A tryptophan on a helix of the target, an ENTH/VHS family protein from lamiids, forms an aromatic patch with a nearby phenylalanine and tyrosine. Around it lie aliphatic side chains and several lysines and arginines. The binder is a 69-residue minibinder that meets this surface mainly through its N-terminal loop and first two helices.

Target sequence: MASINTNINSGGANIGFHELKKQASFFLKEKIKSARLALTDVTPAQLLAEEATNGDPGCPDARTLKMISKAAFEVDDYWRIVDILHRRLVRFEKMNWRPSYKALIVNRSSKREDNELLFNQ

Starting binder: PEFLAVDDEAIEAVIKAVESGDEEKVYELLKKAVKEFMPAIESLLPPAASGGSPAARRYLRRPFAPRPP

Predicted starting complex, target first:
Amino acid sequence: MASINTNINSGGANIGFHELKKQASFFLKEKIKSARLALTDVTPAQLLAEEATNGDPGCPDARTLKMISKAAFEVDDYWRIVDILHRRLVRFEKMNWRPSYKALIVNRSSKREDNELLFNQ
Amino acid sequence: PEFLAVDDEAIEAVIKAVESGDEEKVYELLKKAVKEFMPAIESLLPPAASGGSPAARRYLRRPFAPRPP
Repeated sequence: MASINTNINSGGANIGFHELKKQASFFLKEKIKSARLALTDVTPAQLLAEEATNGDPGCPDARTLKMISKAAFEVDDYWRIVDILHRRLVRFEKMNWRPSYKALIVNRSSKREDNELLFNQ
Repeated sequence: PEFLAVDDEAIEAVIKAVESGDEEKVYELLKKAVKEFMPAIESLLPPAASGGSPAARRYLRRPFAPRPP
């Protein structure tokens, strides 16, 4: 408790700053998602597809890809997902190529998961 | 639901270029893949004139209303 106050007053107090910024950025992003869900007609499946096809470094993990393909069995969310993928491909840019790349990855993963769930082969 | 079969070799080539950090190769391979995939994904989109189903009519009725300024 008291060490936080002394952190403010001491020159060695910066040790947790990067972690605090990371936690604050995460909480802000979660609050924005909650607000979008409450104030607009977006669905969790739509938000997940947007996050999976964002411009950040890295690729969507397997859990996220599986959640997207399961959500696609609901017709309204299926159309939302396809719309997001289409927008990412239309907006393909040399300097911002990751959303388009991830859209192809999401489609491939959803196709493989559909085959597994429907045909059990 | 229907998702498109994408040429696995084309996607694997893009993945390898991404892993190597060769962004010019990523761009060229990805541009080709996107160009080939675009007509196919457009065939999956709901038709603009297909407002006969209840789900399609909900899209047309704009359940998302414009926000006032």

All structures and effects on binding described here are computed, not measured. Each candidate adds substitutions to the working design, the best binder so far, and is compared with it.

## Candidate 1: E12→D

The E12→D variant's predicted grip on the target is no tighter or looser than before. In helix 1, either acid forms a salt bridge with target R108, whose flexible side chain can probably accommodate the shorter partner. The working design keeps E12.

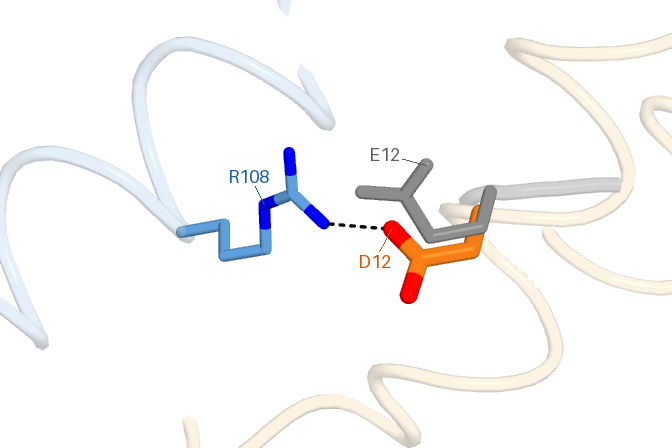
E12→D beside target R108, with the old side chain gray, the new one orange and the target residue blue. Only one of the repeated predictions is pictured each time, with dashes for its possible hydrogen bonds; only those that persist from model to model count as bonds in the text.

## Candidate 2: F3→Y + E12→D + V26→T

Of the working design and this variant, neither is predicted to be the better binder. In the N-terminal loop, F3 nestles among target A72, Y78, I81, N107, S110 and K111, whereas Y3 only grazes K111. D12 still pairs with target R108, and T26 in helix 2 still meets target W97. The pose shifts and binder E24 loses its salt bridge to target K94, so the contacts leave the tie unexplained. Nothing is carried forward.

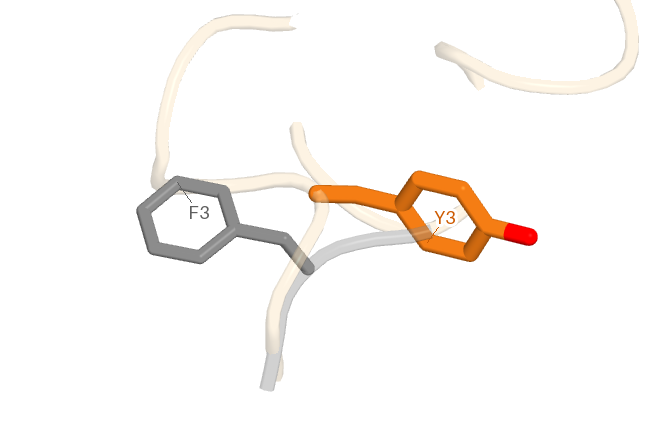
F3→Y, with the old binder laid onto the new pose and no target residue near enough to draw.

## Candidate 3: Y27→M + L44→S + R67→M

These substitutions give a predicted poorer binder than the working design, and are dropped. In helix 2, Y27 rests on target F92 and K94, while M27 trades F92 for W97. Position 44 remains marginal, and 67 has no lasting contact. Elsewhere, binder P1 leaves target A72 and F73, and binder E24 loses its salt bridge. The missing aromatic ring may matter, but its effect is not isolated.

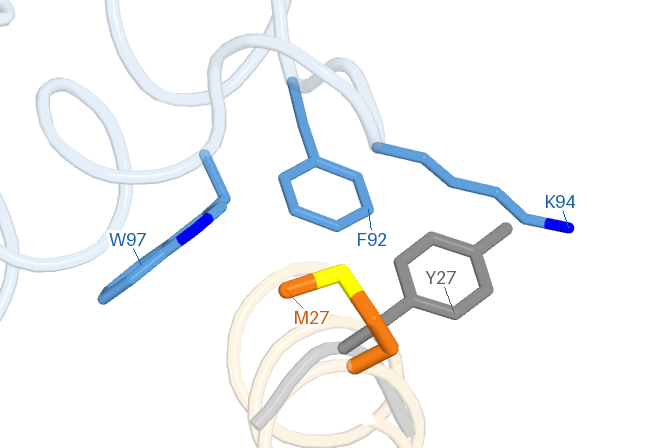
Y27→M with target F92, K94 and W97.

## Candidate 4: Y27→F

With Y27→F, the modelled hold on the target is about as tight as before. Phenylalanine keeps the contacts with target F92 and K94, suggesting that tyrosine's hydroxyl adds little here. The working design is unchanged.

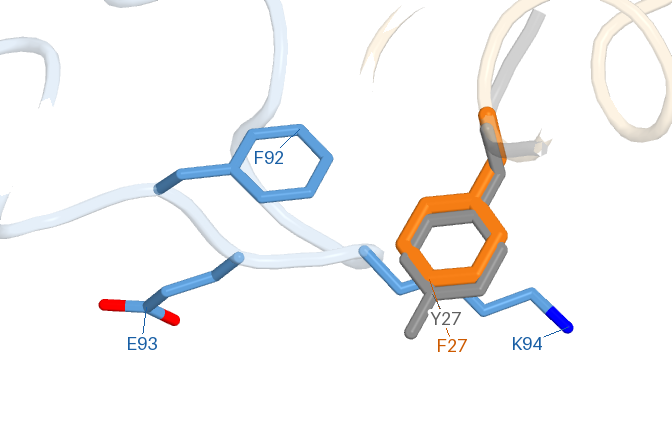
Y27→F beside target F92, E93 and K94.

## Candidate 5: L4→Y + E24→Q + Y27→W

Between this variant and the working design, the prediction favors neither. Loop position 4 hydrogen-bonds to target N107 through the backbone, and tyrosine preserves that bond. The larger W27 reaches target E93 as well as F92 and K94, while neutral Q24 gives up the salt bridge to K94. Binder I11 and E42 also lose their packing against target L104 and H86, respectively. Gains and losses may cancel, and the set is not kept.

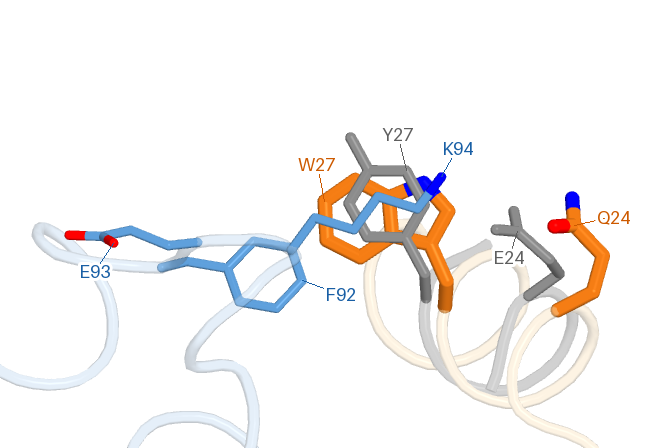
Y27→W and E24→Q with target F92, E93 and K94.

## Candidate 6: I11→L + E12→D + V14→L

This helix 1 variant is expected to bind on par with the working design, which stays. L11 keeps target R108 but loses L104, D12 retains the salt bridge, and L14 lies against target Y101 as valine does. Binder V6 and L30 pick up target R108 and S100, respectively, while binder F37 loses target L89 and N107. These conservative swaps seem only to redistribute the packing.

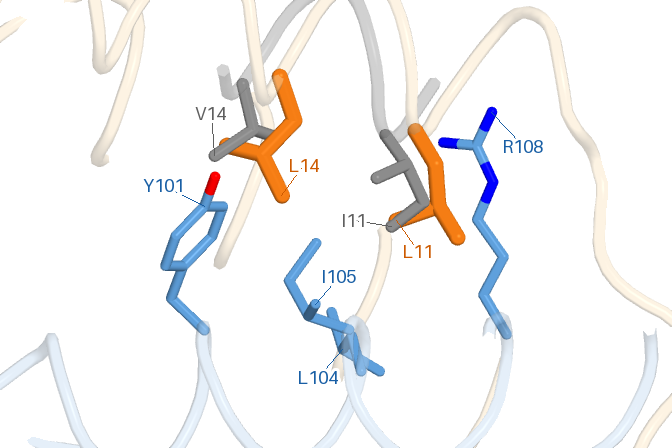
I11→L and V14→L with target Y101, L104, I105 and R108.

## Candidate 7: L30→T

The L30→T variant's predicted grip is looser than before. From helix 2, L30 touches the whole aromatic patch of target F92, W97 and Y101. Threonine, shorter and more polar, no longer reaches W97 and probably fills this greasy space less well. More distant contacts go too, including the backbone hydrogen bond from binder E2 to target Y78. L30 stays.

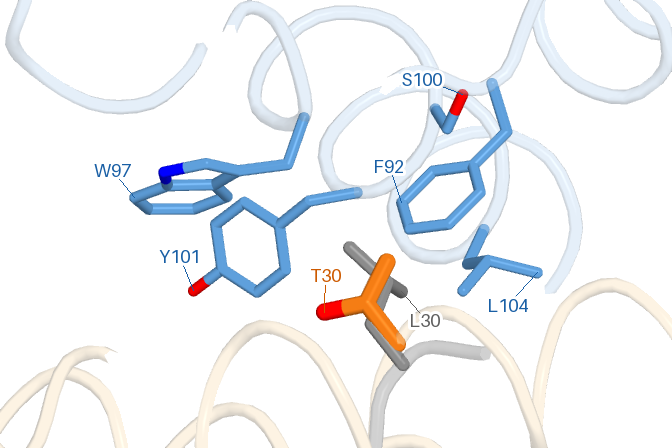
L30→T among target F92, W97, S100, Y101 and L104.

## Candidate 8: E24→Q

Neither the working design nor the E24→Q variant comes out ahead in computed binding. Removing this helix 2 charge reduces the salt bridge with target K94 to a glancing contact. The pair appears to be worth little, as is common where water competes for the charges. E24 is retained.

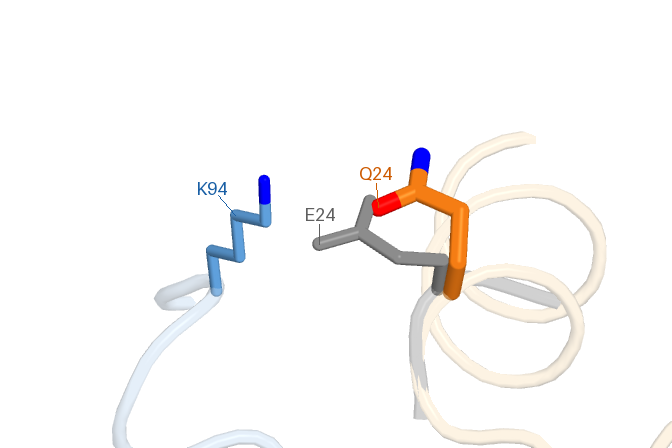
E24→Q beside target K94.

## Candidate 9: E2→P + D8→E + V34→I

This combination is predicted to bind better than the working design, and replaces it. P2 leans on target Y78 in place of E2's backbone hydrogen bond, and may stiffen the loop. In helix 1, D8 pairs only with target R112, whereas the longer E8 also reaches R108. In helix 2, I34 brings more hydrocarbon to the same partners, target L89 and F92. Any of these could help, and all three are carried forward.

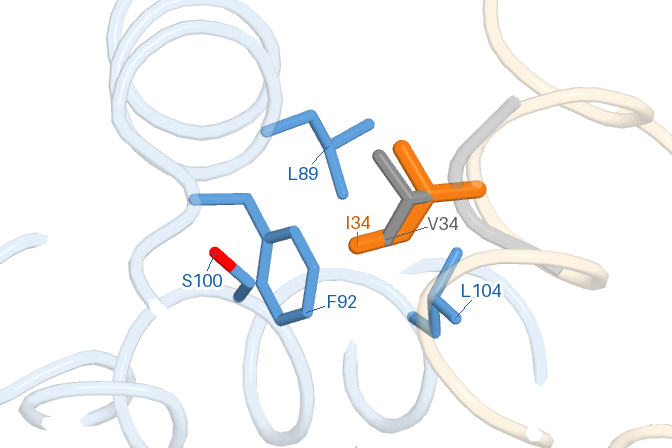
V34→I with target L89, F92, S100 and L104.

## Candidate 10: Y27→T + L30→A + I41→R

This variant's predicted grip is far looser than before, and it is discarded. It cannot be placed reliably on the target, so its contacts are unknown. In the working design, Y27 and L30 cover the aromatic patch, and I41 lies against target L85, H86 and L89. Shrinking the first two and charging the third plausibly undermines much of helix 2's hydrophobic face.

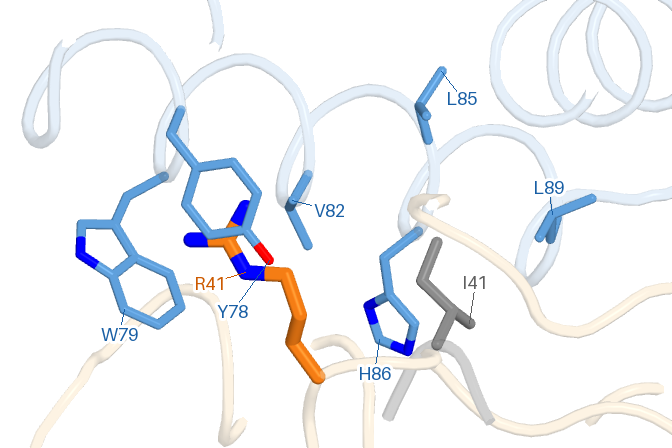
I41→R, with the variant laid onto the earlier design's pose near target V82, L85, H86 and L89.

## Candidate 11: A5→K + I11→W + V18→M

Of the working design and this variant, the better predicted binder is the working design, which stands. Here I11 contacts target R108, while W11 spreads onto Y101, L104 and I105 as well. M18 keeps target W97 and Y101, and loop position 5 stays peripheral. However, binder E12 loses its salt bridge, and binder I15 and V26 come off target I105 and W97, respectively. The bulky indole may gain its contacts at its neighbors' expense.

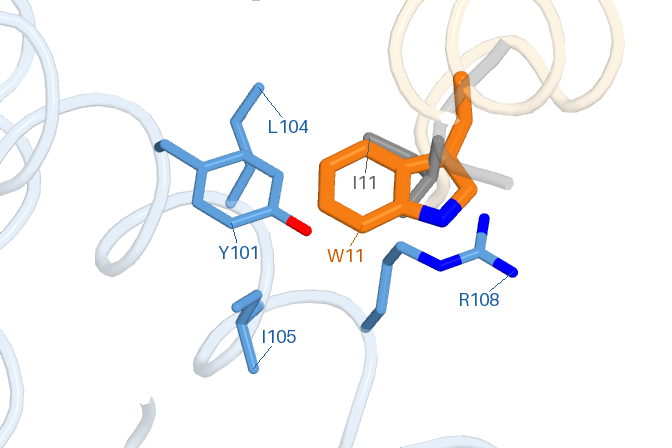
I11→W with target Y101, L104, I105 and R108.

## Candidate 12: A5→D + Y27→F + R67→I

Expected binding with these substitutions is level with the working design. D5 turns a faint contact with target K111 into a salt bridge, F27 keeps target F92 and K94, and loop position 67 still has no stable partner. An extra charge pair at the edge seems to buy little, and the set is not adopted.

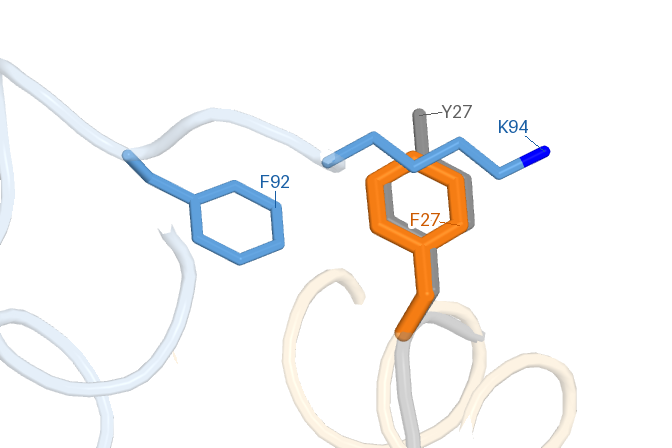
Y27→F against target F92 and K94.

## Candidate 13: L60→H

The L60→H variant's modelled grip is neither tighter nor looser. Neither side chain at this helix 3 position engages the target consistently, which probably explains why the change in polarity goes unnoticed. L60 remains.

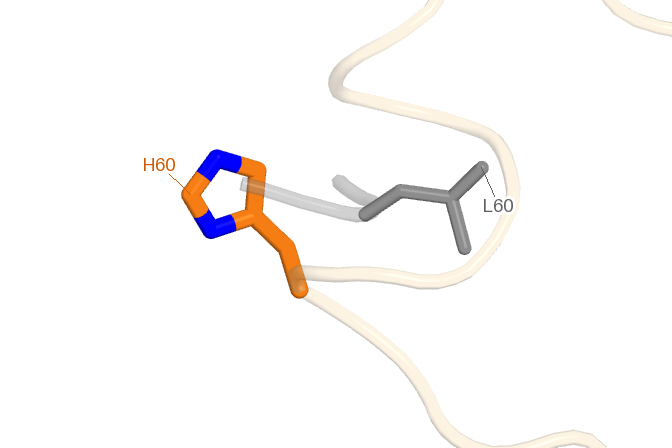
L60→H, with the old binder overlaid on the new pose and no target residue close enough to show.

## Candidate 14: E24→R + L30→H + L45→Q

Against this variant, the working design is by far the better predicted binder, and it stays. No trustworthy arrangement of the new complex emerges, so only the old contacts offer clues. R24 would face a like charge in target K94, H30 would bring a polar ring into the aromatic patch, and Q45 would replace a loop leucine resting on target H86. Candidate 7 makes position 30 a natural suspect.

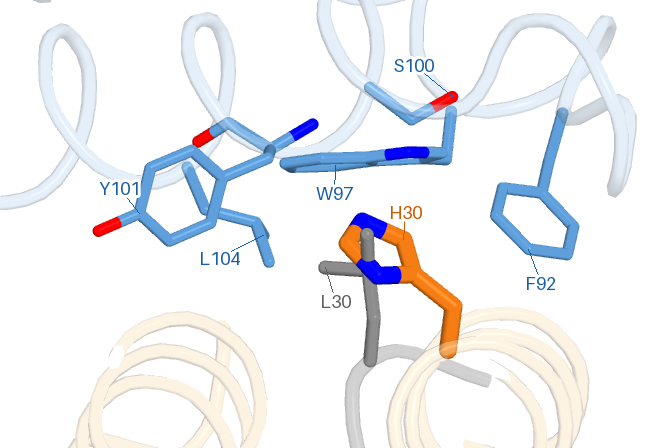
L30→H with target F92, W97, S100, Y101 and L104.

## Candidate 15: V26→P + F37→L + R61→F

These substitutions are predicted to give a far poorer binder, and are rejected. P26 loses valine's contact with target W97 and, lacking an amide hydrogen, may disturb helix 2. Further along that helix, F37 spans target L89, L104 and N107, but L37 reaches only L89. Position 61 has no steady partner either way. A new salt bridge from binder E8 to target K111 evidently does not compensate.

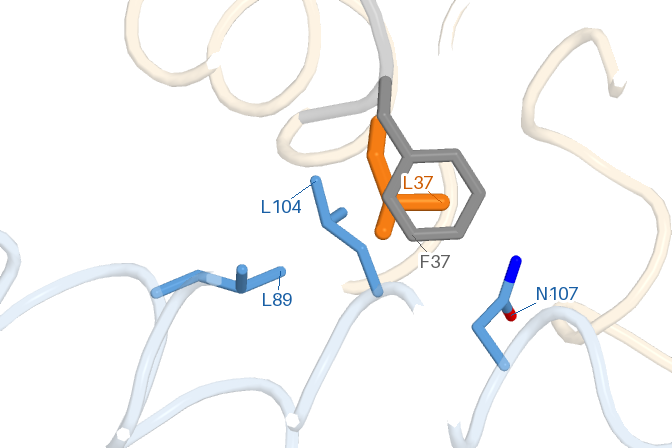
F37→L with target L89, L104 and N107.

## Candidate 16: L4→F + L30→S + L45→R

The computed hold on the target is much looser than before, and the variant has no dependable bound position. In the working design, L4 bonds through the backbone to target N107, L30 fills the aromatic patch and L45 meets target H86. Small, polar serine at 30 plausibly repeats threonine's problem, though the other substitutions may contribute. None is kept.

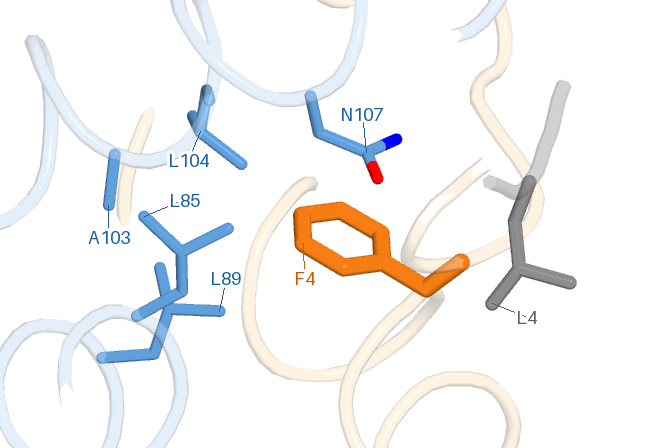
L4→F near target L85, L89, A103, L104 and N107.

## Candidate 17: Y27→F + A56→L + P66→R

Of the working design and this variant, the better predicted binder is the variant. The contacts do not show why: F27 touches target F92 and K94 just as tyrosine does, while position 56 in helix 3 and loop position 66 have no persistent contact before or after. Since Y27→F brings no gain in candidates 4 and 12, the other substitutions or the combination may be responsible. All three enter the working design.

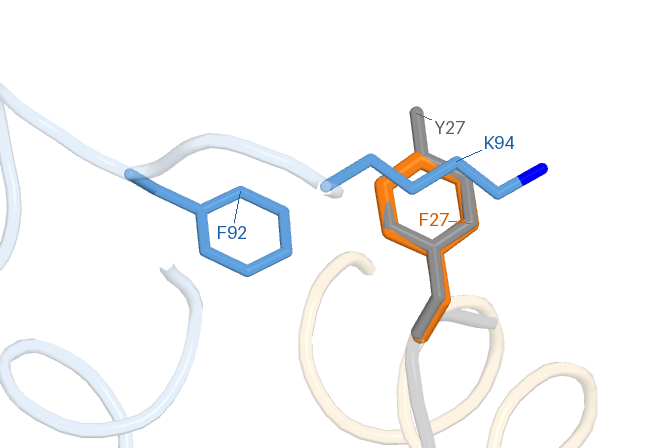
Y27→F alongside target F92 and K94.

## Candidate 18: L4→P

L4→P is expected to make a better binder than the working design, and is carried forward. The backbone hydrogen bond to target N107 survives. Nearby, binder F3 gains a backbone hydrogen bond to target K111, and binder V6 and I11 settle against target R108 and I105, respectively. Proline restricts backbone rotation, so it may hold the loop in a shape that helps its neighbors fit.

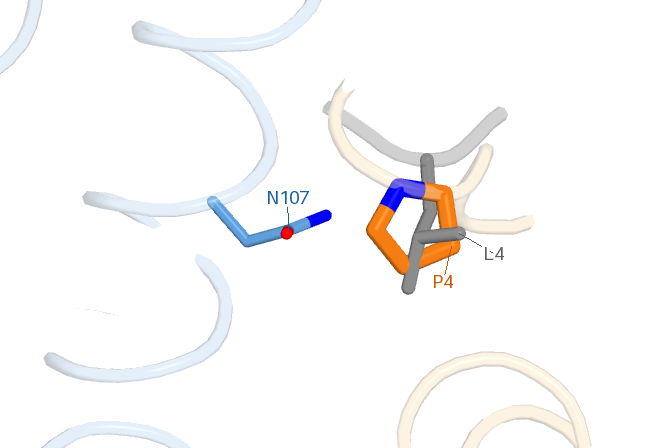
L4→P beside target N107.

## Candidate 19: F37→H

The F37→H variant's predicted grip is far looser than before. Histidine keeps target L104 and N107 but loses L89. Binder F3 also loses its packing against target K111 and its backbone hydrogen bonds to K111 and D114. This lone substitution suggests that a smaller, polar ring cannot replace phenylalanine here, and that F37 helps support the N-terminal loop. F37 stays.

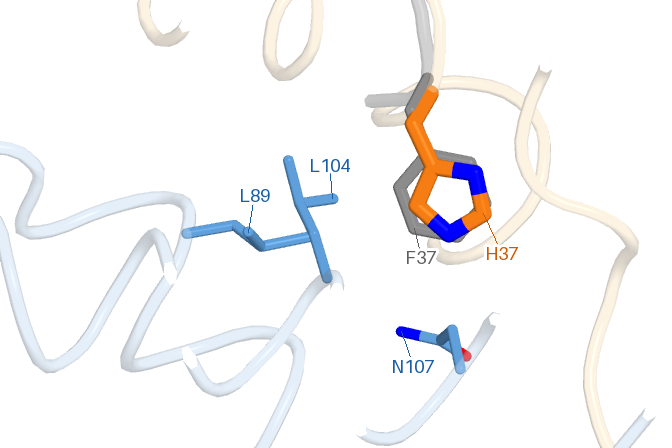
F37→H with target L89, L104 and N107.

## The resulting design

The best design overall is candidate 18, predicted to bind far better than the start, with a confidently modelled interface. It carries E2→P + L4→P + D8→E + Y27→F + V34→I + A56→L + P66→R.

Final binder: PPFPAVDEEAIEAVIKAVESGDEEKVFELLKKAIKEFMPAIESLLPPAASGGSPALRRYLRRPFARRPP

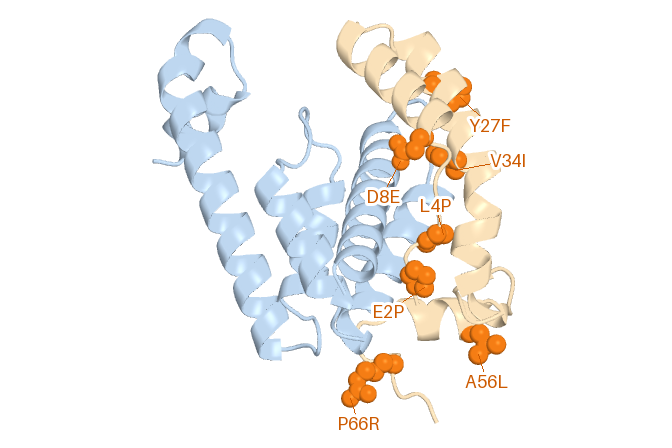
The whole final complex, with the target pale blue, the binder pale orange and side chains that differ from the start as orange spheres.

## What this target wants

The predictions favor a continuous hydrophobic face on binder helix 2. The clearest preferences are leucine at 30, against target F92, W97 and Y101, and phenylalanine at 37, against target L89, L104 and N107. Every candidate that replaces either fares worse. Binder I34, M38 and I41 extend this face around target L89, and binder position 27 accepts any of tyrosine, phenylalanine or tryptophan.

In the binder's N-terminal loop, the predictions favor proline at 4 and possibly at 2. On helix 1, they fit medium-sized aliphatic side chains at 11 and 14, with acids at 8 and 12 facing the target's R108 and R112 region. Salt bridges to target K94 and K111 appear to count for little.

Avoid small or polar residues at binder positions 30 and 37. Treat tryptophan at 11, proline at 26, a nonaromatic residue at 27 and polar or charged residues at 41 or 45 with caution, remembering that each appears only alongside other substitutions.